The site on this short chain dehydrogenase from Gammaproteobacteria poses a mixed chemical problem. Much of it is loop, with acidic and basic side chains lying beside methionines, aromatic rings and other nonpolar groups. A binder has to cover the nonpolar surface while leaving the nearby charges either paired or in water.

Target sequence: MEIMRGFVRAGRYTNKEIQQMETVLITGASRGIGLELTRQFLALGYSVISTYRGQPSMQLKSMLVNSSLTLHELEATDETSIANLASKLSNVQLDILINNAGVIGSDEQSMEAIDPKEWLNTFAVNSIAPLMVSRALLGLLETSANPRIITVSSQMGALNRESYGMYAYRSSKAAVNKVMQVLALELKPKGIVVCPIHPGWVKTDMGGKDADITVEESASGIVKLVSNLTLEQSGKFLTWQGAEHVW

Starting minibinder, 94 residues: MEEWIRKFLEKYGDQFDEERFRDLVREIFIRAIEYGENKNEEKLRAMSLEEFKQFVKDFALANKDYFGIDDEFINDLFDLIDDETVGRLYRNVR

All structures and effects on binding here are computed, so they are plausible estimates rather than measurements.

At the start, binder helix 2 lays Ile30 against target Ile104, Met156 and Met166, with salt bridges on either side. Helix 6 meets the target loop from Asp107 to Ser110, and Tyr66 in helix 4 rests on target Val215. Target residues are always identified as such; all others belong to the binder.

## Candidate 1

Asp23Glu with Leu89Val leaves predicted binding essentially unchanged. In helix 2, the longer glutamate turns a faint contact with target Arg53 into a salt bridge. In helix 6, the shorter valine loses most of leucine's contact with target Asp107. The effects may cancel, or both may be small. The starting design stays.

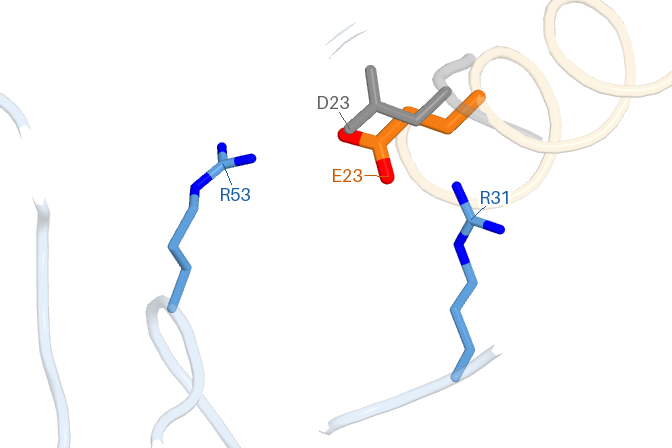
Asp23Glu near target Arg31 and Arg53, with the old side chain gray, the new one orange and target residues blue. In every panel, a dashed line is a polar contact in that particular model; the text follows the consensus of the predictions, so the two can differ.

## Candidate 2

Arg20Lys and Glu41His are predicted to be harmless, with no gain to carry forward. Lys20 hydrogen bonds to the backbone of target Arg53 and Gln55, which arginine only brushed, but His41 in helix 3 gives up glutamate's contact with target Tyr164.

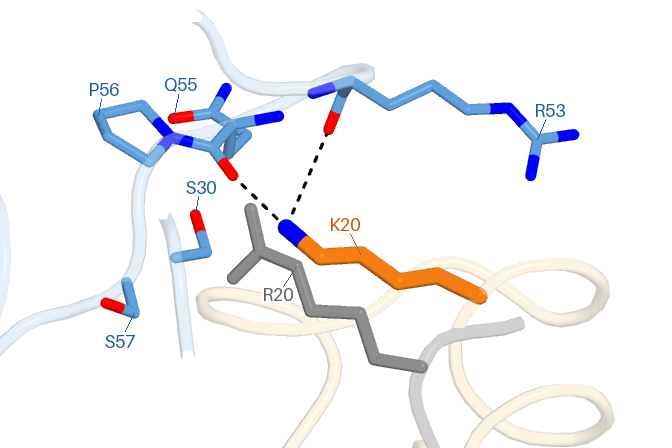
Arg20Lys beside target Ser30, Arg53, Gln55 and Ser57.

## Candidate 3

With Arg26Leu and Asn92His, the modelled interaction gets weaker than that of the start. Arg26 had paired with target Asp107, while Asn92 hydrogen bonded to the backbone of the same loop. The candidate cannot be placed reliably, so its contacts are unknown, but leucine cannot supply that salt bridge. Both edits are dropped.

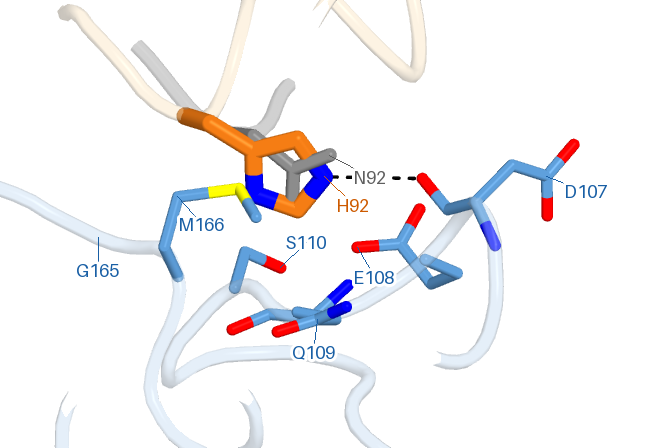
Asn92His beside target Asp107, Gln109, Ser110 and Met166.

## Candidate 4

Predicted binding is about the same after Glu19Leu and Arg91Lys, and neither is kept. Leu19 loses the salt bridge to target Arg53, and Lys91 only grazes target Glu108, formerly arginine's partner. These charge pairs appear dispensable, perhaps because water replaces them easily.

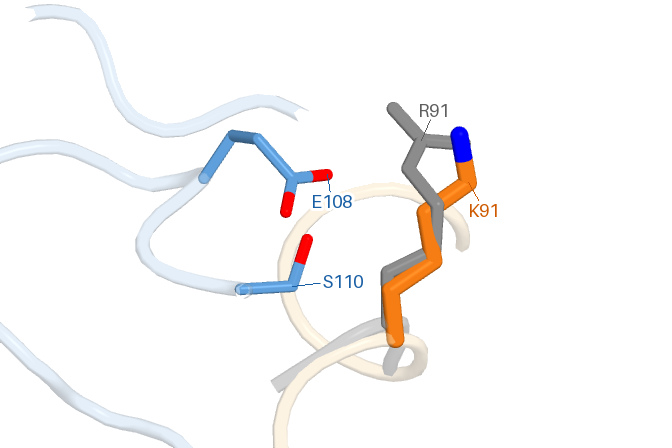
Arg91Lys near target Glu108 and Ser110.

## Candidate 5

Glu37Lys plus Ala62Leu is predicted to be very harmful, so the start remains the best design so far. No dependable pose emerges. Glu37 had paired with target Arg170, which lysine could repel, while leucine in helix 4 could crowd target Met206, which alanine just reached. Either edit may be responsible.

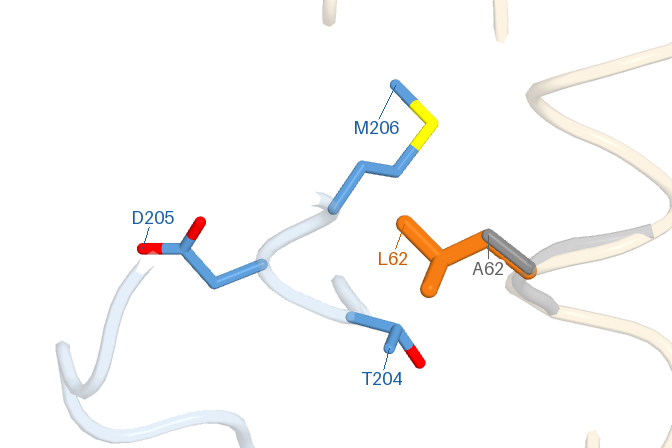
Ala62Leu laid onto the earlier design's pose, near target Thr204, Asp205 and Met206.

## Candidate 6

Arg20Glu and Phe55Trp improve predicted binding, and both are carried forward. Phe55 in helix 4 had no lasting target contact, whereas the larger tryptophan reaches target Met206, whose flexible, sulfur-containing side chain suits an aromatic face. Glu20, like arginine before it, only skims target Arg53 and Gln55.

The binder also shifts, bringing Tyr66 into a backbone hydrogen bond with target Gly32 and separating Glu27 from target Arg31. The tryptophan packing is a plausible cause of the gain, though it is not tested alone.

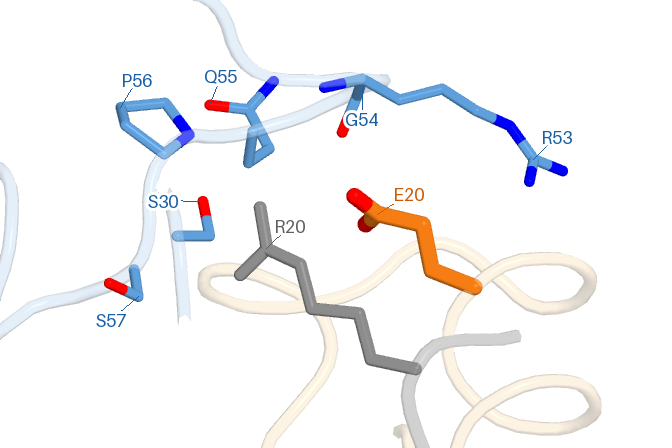
Arg20Glu beside target Arg53, Gly54 and Gln55.

## Candidate 7

Asp14Tyr and Ile69Gln leave predicted binding unchanged from the best design so far and are not adopted. Position 14 in helix 1 and loop position 69 lose marginal contacts with target Gln55 and Gln59, respectively. The pose shifts, trading contacts elsewhere without evident benefit.

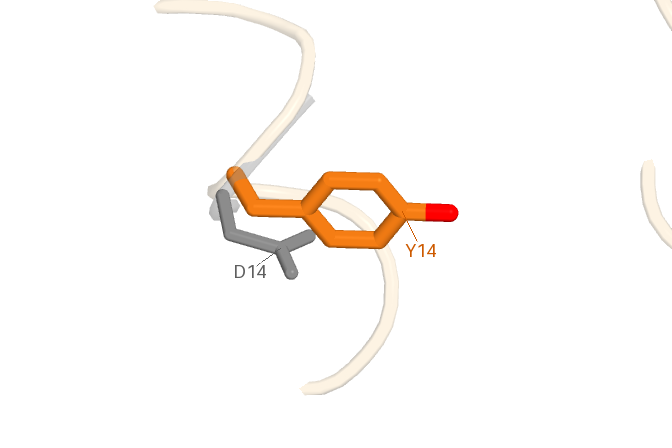
Asp14Tyr with the old binder laid onto the new pose and no target residue close enough to draw.

## Candidate 8

Asp14Asn with Asn92Leu reduces predicted binding, and the pair is dropped. Leu92 lies against target Gln109 and Met166, but its side chain cannot keep asparagine's hydrogen bond to the backbone of target Asp107. Arg26 also loses its salt bridge there. Asn14 is out of contact, as the tolerated tyrosine was, so position 92 is the likelier cause.

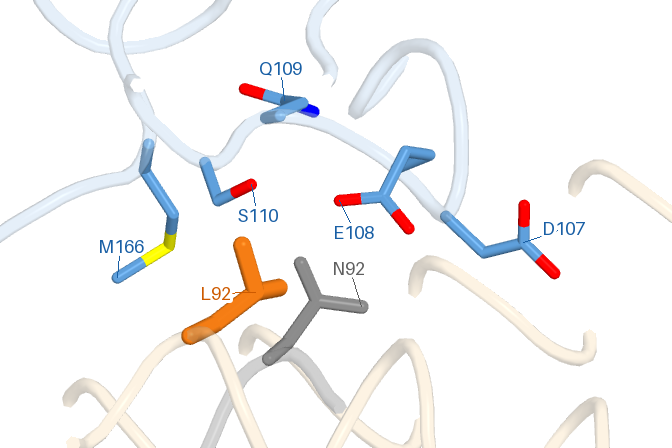
Asn92Leu among target Asp107, Gln109 and Met166.

## Candidate 9

Ile30Phe and Arg31Gln, neighbors in helix 2, are predicted to be harmless but are not retained. Phenylalanine keeps contact with target Ile104 and Met166 and extends to target Asp107 and Gln109. Gln31 loses arginine's hydrogen bond to target Tyr169. There seems to be room for a larger nonpolar group at position 30.

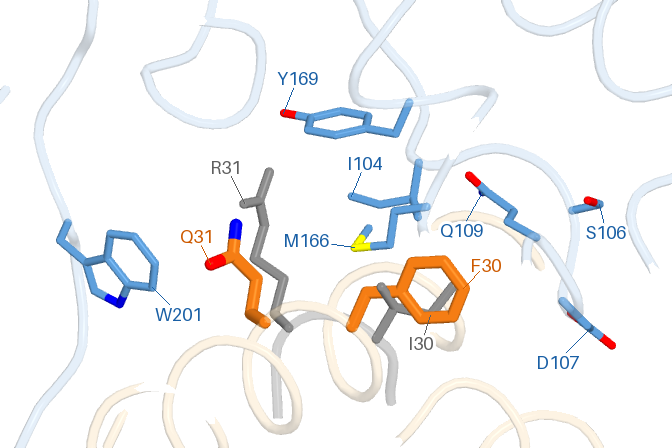
Ile30Phe and Arg31Gln with target Ile104, Asp107, Gln109, Met166 and Tyr169.

## Candidate 10

The modelled interaction holds steady with Glu19Ile and Leu89Met, so the best design so far stands. Ile19 keeps only a trace of glutamate's contact with target Arg53. Methionine sits against target Asp107 as leucine did, consistent with a conservative nonpolar exchange.

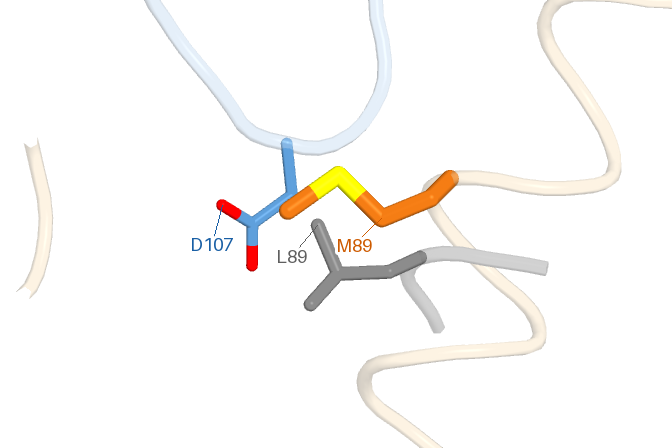
Leu89Met beside target Asp107.

## Candidate 11

Glu27Asp and Ile69Phe are predicted to be harmful and are discarded. Asp27 in helix 2 settles against target Ile104, which glutamate hardly met, and Phe69 loses a faint contact with target Gln59. A carboxylate against nonpolar surface may be costly, but the contacts do not clearly explain the result.

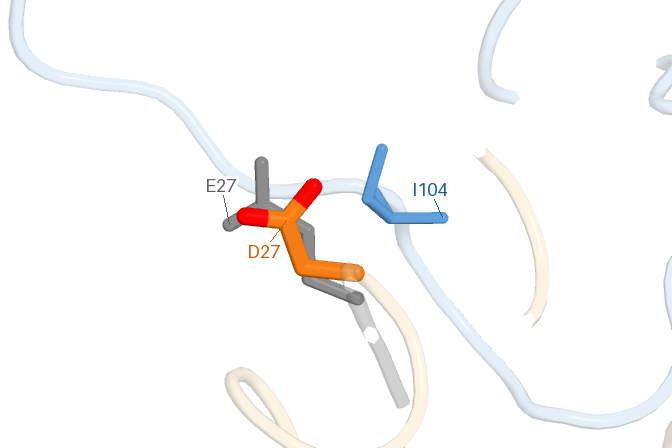
Glu27Asp beside target Ile104.

## Candidate 12

After Glu19Leu and Arg26Pro, predicted binding is reduced; neither is kept. Proline gives up arginine's salt bridge to target Asp107 and its packing against target Ser106. Lacking a backbone NH, it may also distort helix 2. Leu19 largely leaves target Arg53, but this edit was tolerated in candidate 4, which points to the proline.

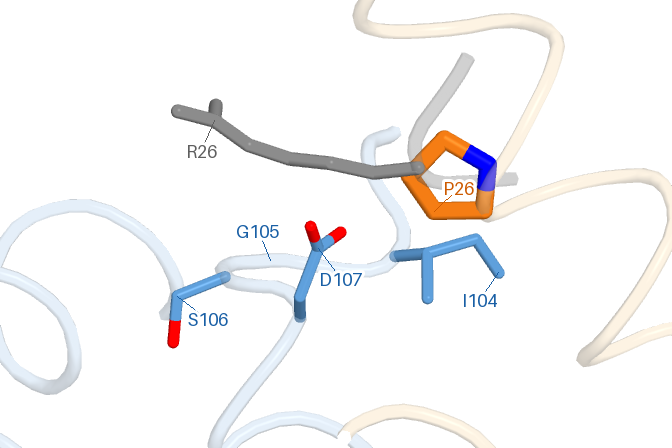
Arg26Pro beside target Ile104, Gly105, Ser106 and Asp107.

## Candidate 13

Asn63Tyr and Phe67Asn, both in helix 4, leave predicted binding much the same and are set aside. In a shifted pose, Tyr63 exchanges a hydrogen bond to target Thr204 for packing against target Asp212. Asn67 bonds to the backbone of target Gly32, replacing a bond from the Phe67 backbone to target Arg31. The exchanges seem roughly even.

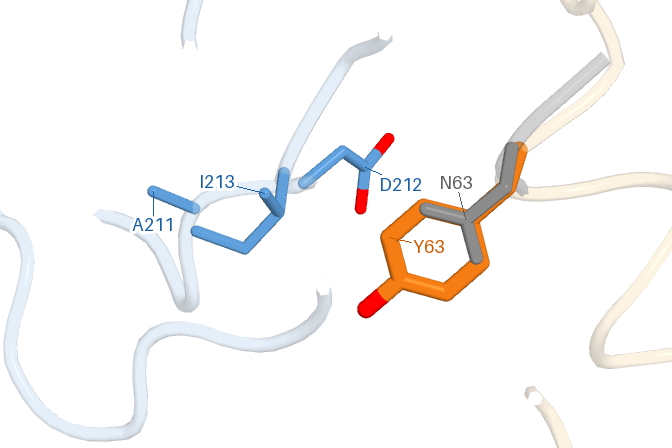
Asn63Tyr near target Ala211, Asp212 and Ile213, with the old binder laid onto the new pose.

## Candidate 14

With Glu37Asn and Gly68Ala, the modelled interaction gets stronger, and both join the best design so far. Loop residue 68 keeps its backbone hydrogen bond to target Gln59 and now also nestles against target Arg31 and Gln59. The added methyl group may fill space and stiffen the loop. Glu37 had already lost steady contact with the target, and asparagine makes none, although an indirect contribution remains possible.

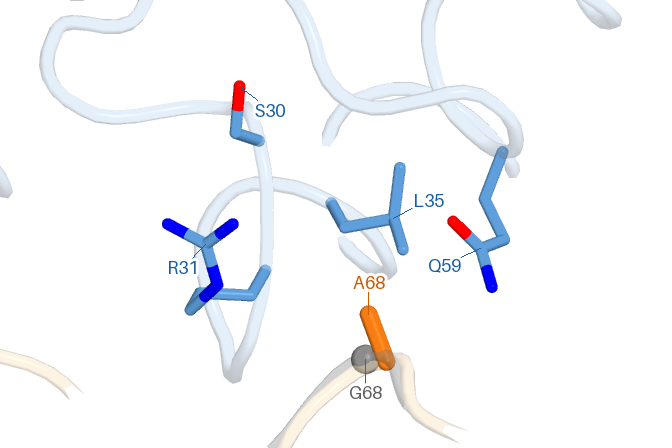
Gly68Ala among target Ser30, Arg31, Leu35 and Gln59.

## Candidate 15

Glu20Gln and Tyr66Asn weaken the modelled interaction and are dropped. Both make new hydrogen bonds to backbone, Gln20 at target Arg53 and Asn66 at target Ile213 and Val215. Asn66 also meets target Thr214, but loses tyrosine's packing against target Gly32, Val202 and Val215 and its backbone bond to that glycine. The new polar contacts probably cannot make up for the ring's coverage.

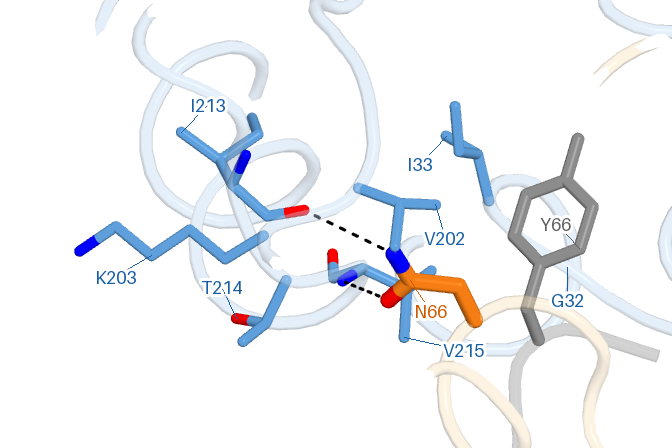
Tyr66Asn among target Gly32, Val202, Ile213, Thr214 and Val215.

## Candidate 16

Arg31Glu together with Leu89Phe is predicted to be helpful, and both are carried forward. The binder's Arg31 had leaned on target Ile104; glutamate instead finds an opposite charge, forming a salt bridge with target Lys203. Phe89 keeps leucine's contact with target Asp107 while offering a broader surface. Elsewhere, Asp58 gains contact with target Met206 and Asn63 with target Lys203. The charge match is an attractive explanation, but the two edits cannot be separated.

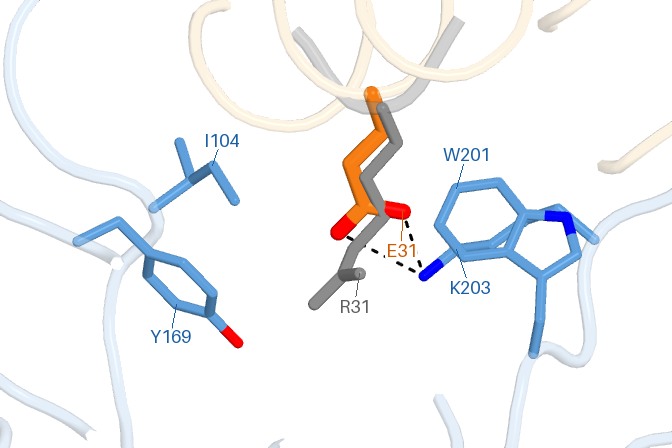
Arg31Glu with target Ile104, Tyr169, Trp201 and Lys203.

## Candidate 17

Ile69Val and Phe89Asp greatly reduce predicted binding, and neither is adopted. The binding pose becomes uncertain. Ile69 had only brushed target Gln59, whereas Phe89 lay directly against target Asp107. Aspartate there would remove the ring and bring like charges together, making it the more probable cause.

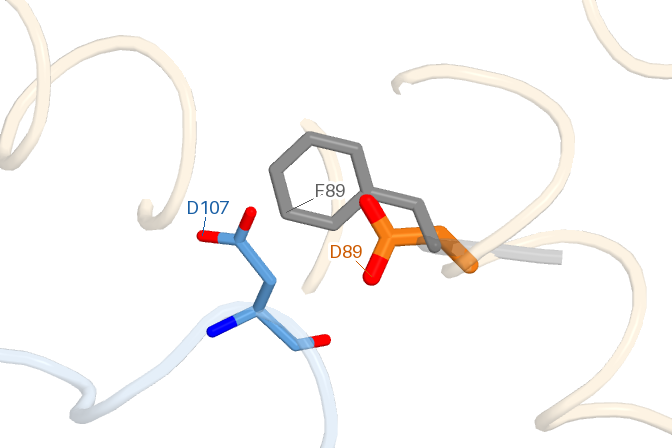
Phe89Asp laid onto the earlier design's pose, beside target Asp107.

## The resulting design

The best design overall is candidate 16, carrying Arg20Glu, Arg31Glu, Glu37Asn, Phe55Trp, Gly68Ala and Leu89Phe. Its predicted binding is greatly improved over the start, and its interface is modelled with confidence.

Final sequence: MEEWIRKFLEKYGDQFDEEEFRDLVREIFIEAIEYGNNKNEEKLRAMSLEEFKQWVKDFALANKDYFAIDDEFINDLFDLIDDETVGRFYRNVR

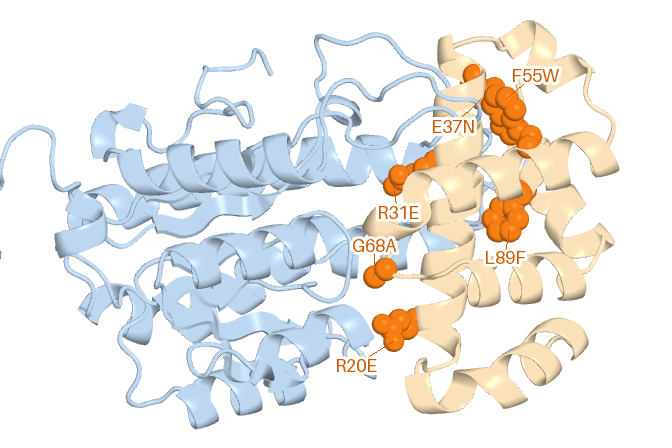
The whole final complex, with the target pale blue, the binder pale orange and side chains that differ from the start as orange spheres.

## What this target wants

The predictions favor nonpolar and aromatic side chains over the target's hydrophobic patches. Ile30 covers target Ile104 and Met166, Tyr35 meets target Trp201, Trp55 and Phe59 share target Met206, and Tyr66 spans target Gly32, Val202 and Val215. Small Ala68 fits against target Arg31 and Gln59.

Around this packing, they favor complementary charge. In the final model, Glu20, Asp23, Glu31 and Glu34 pair with target Arg31, Arg53, Lys203 and Arg170, respectively. The acidic loop around target Asp107 is held by positive Arg26 and Arg88, the hydrogen-bonding amide of Asn92, and a nonpolar residue at 89, where several sizes are tolerated. The salt bridges from positions 19 and 91 appear optional.

The predictions disfavor an acid at 89, leucine or proline at 26, and replacing Asn92 with histidine or leucine or Tyr66 with asparagine. They also disfavor Lys37 with Leu62, and Asp27 with Phe69. Because every candidate carries paired edits, preferences at single positions remain inferences.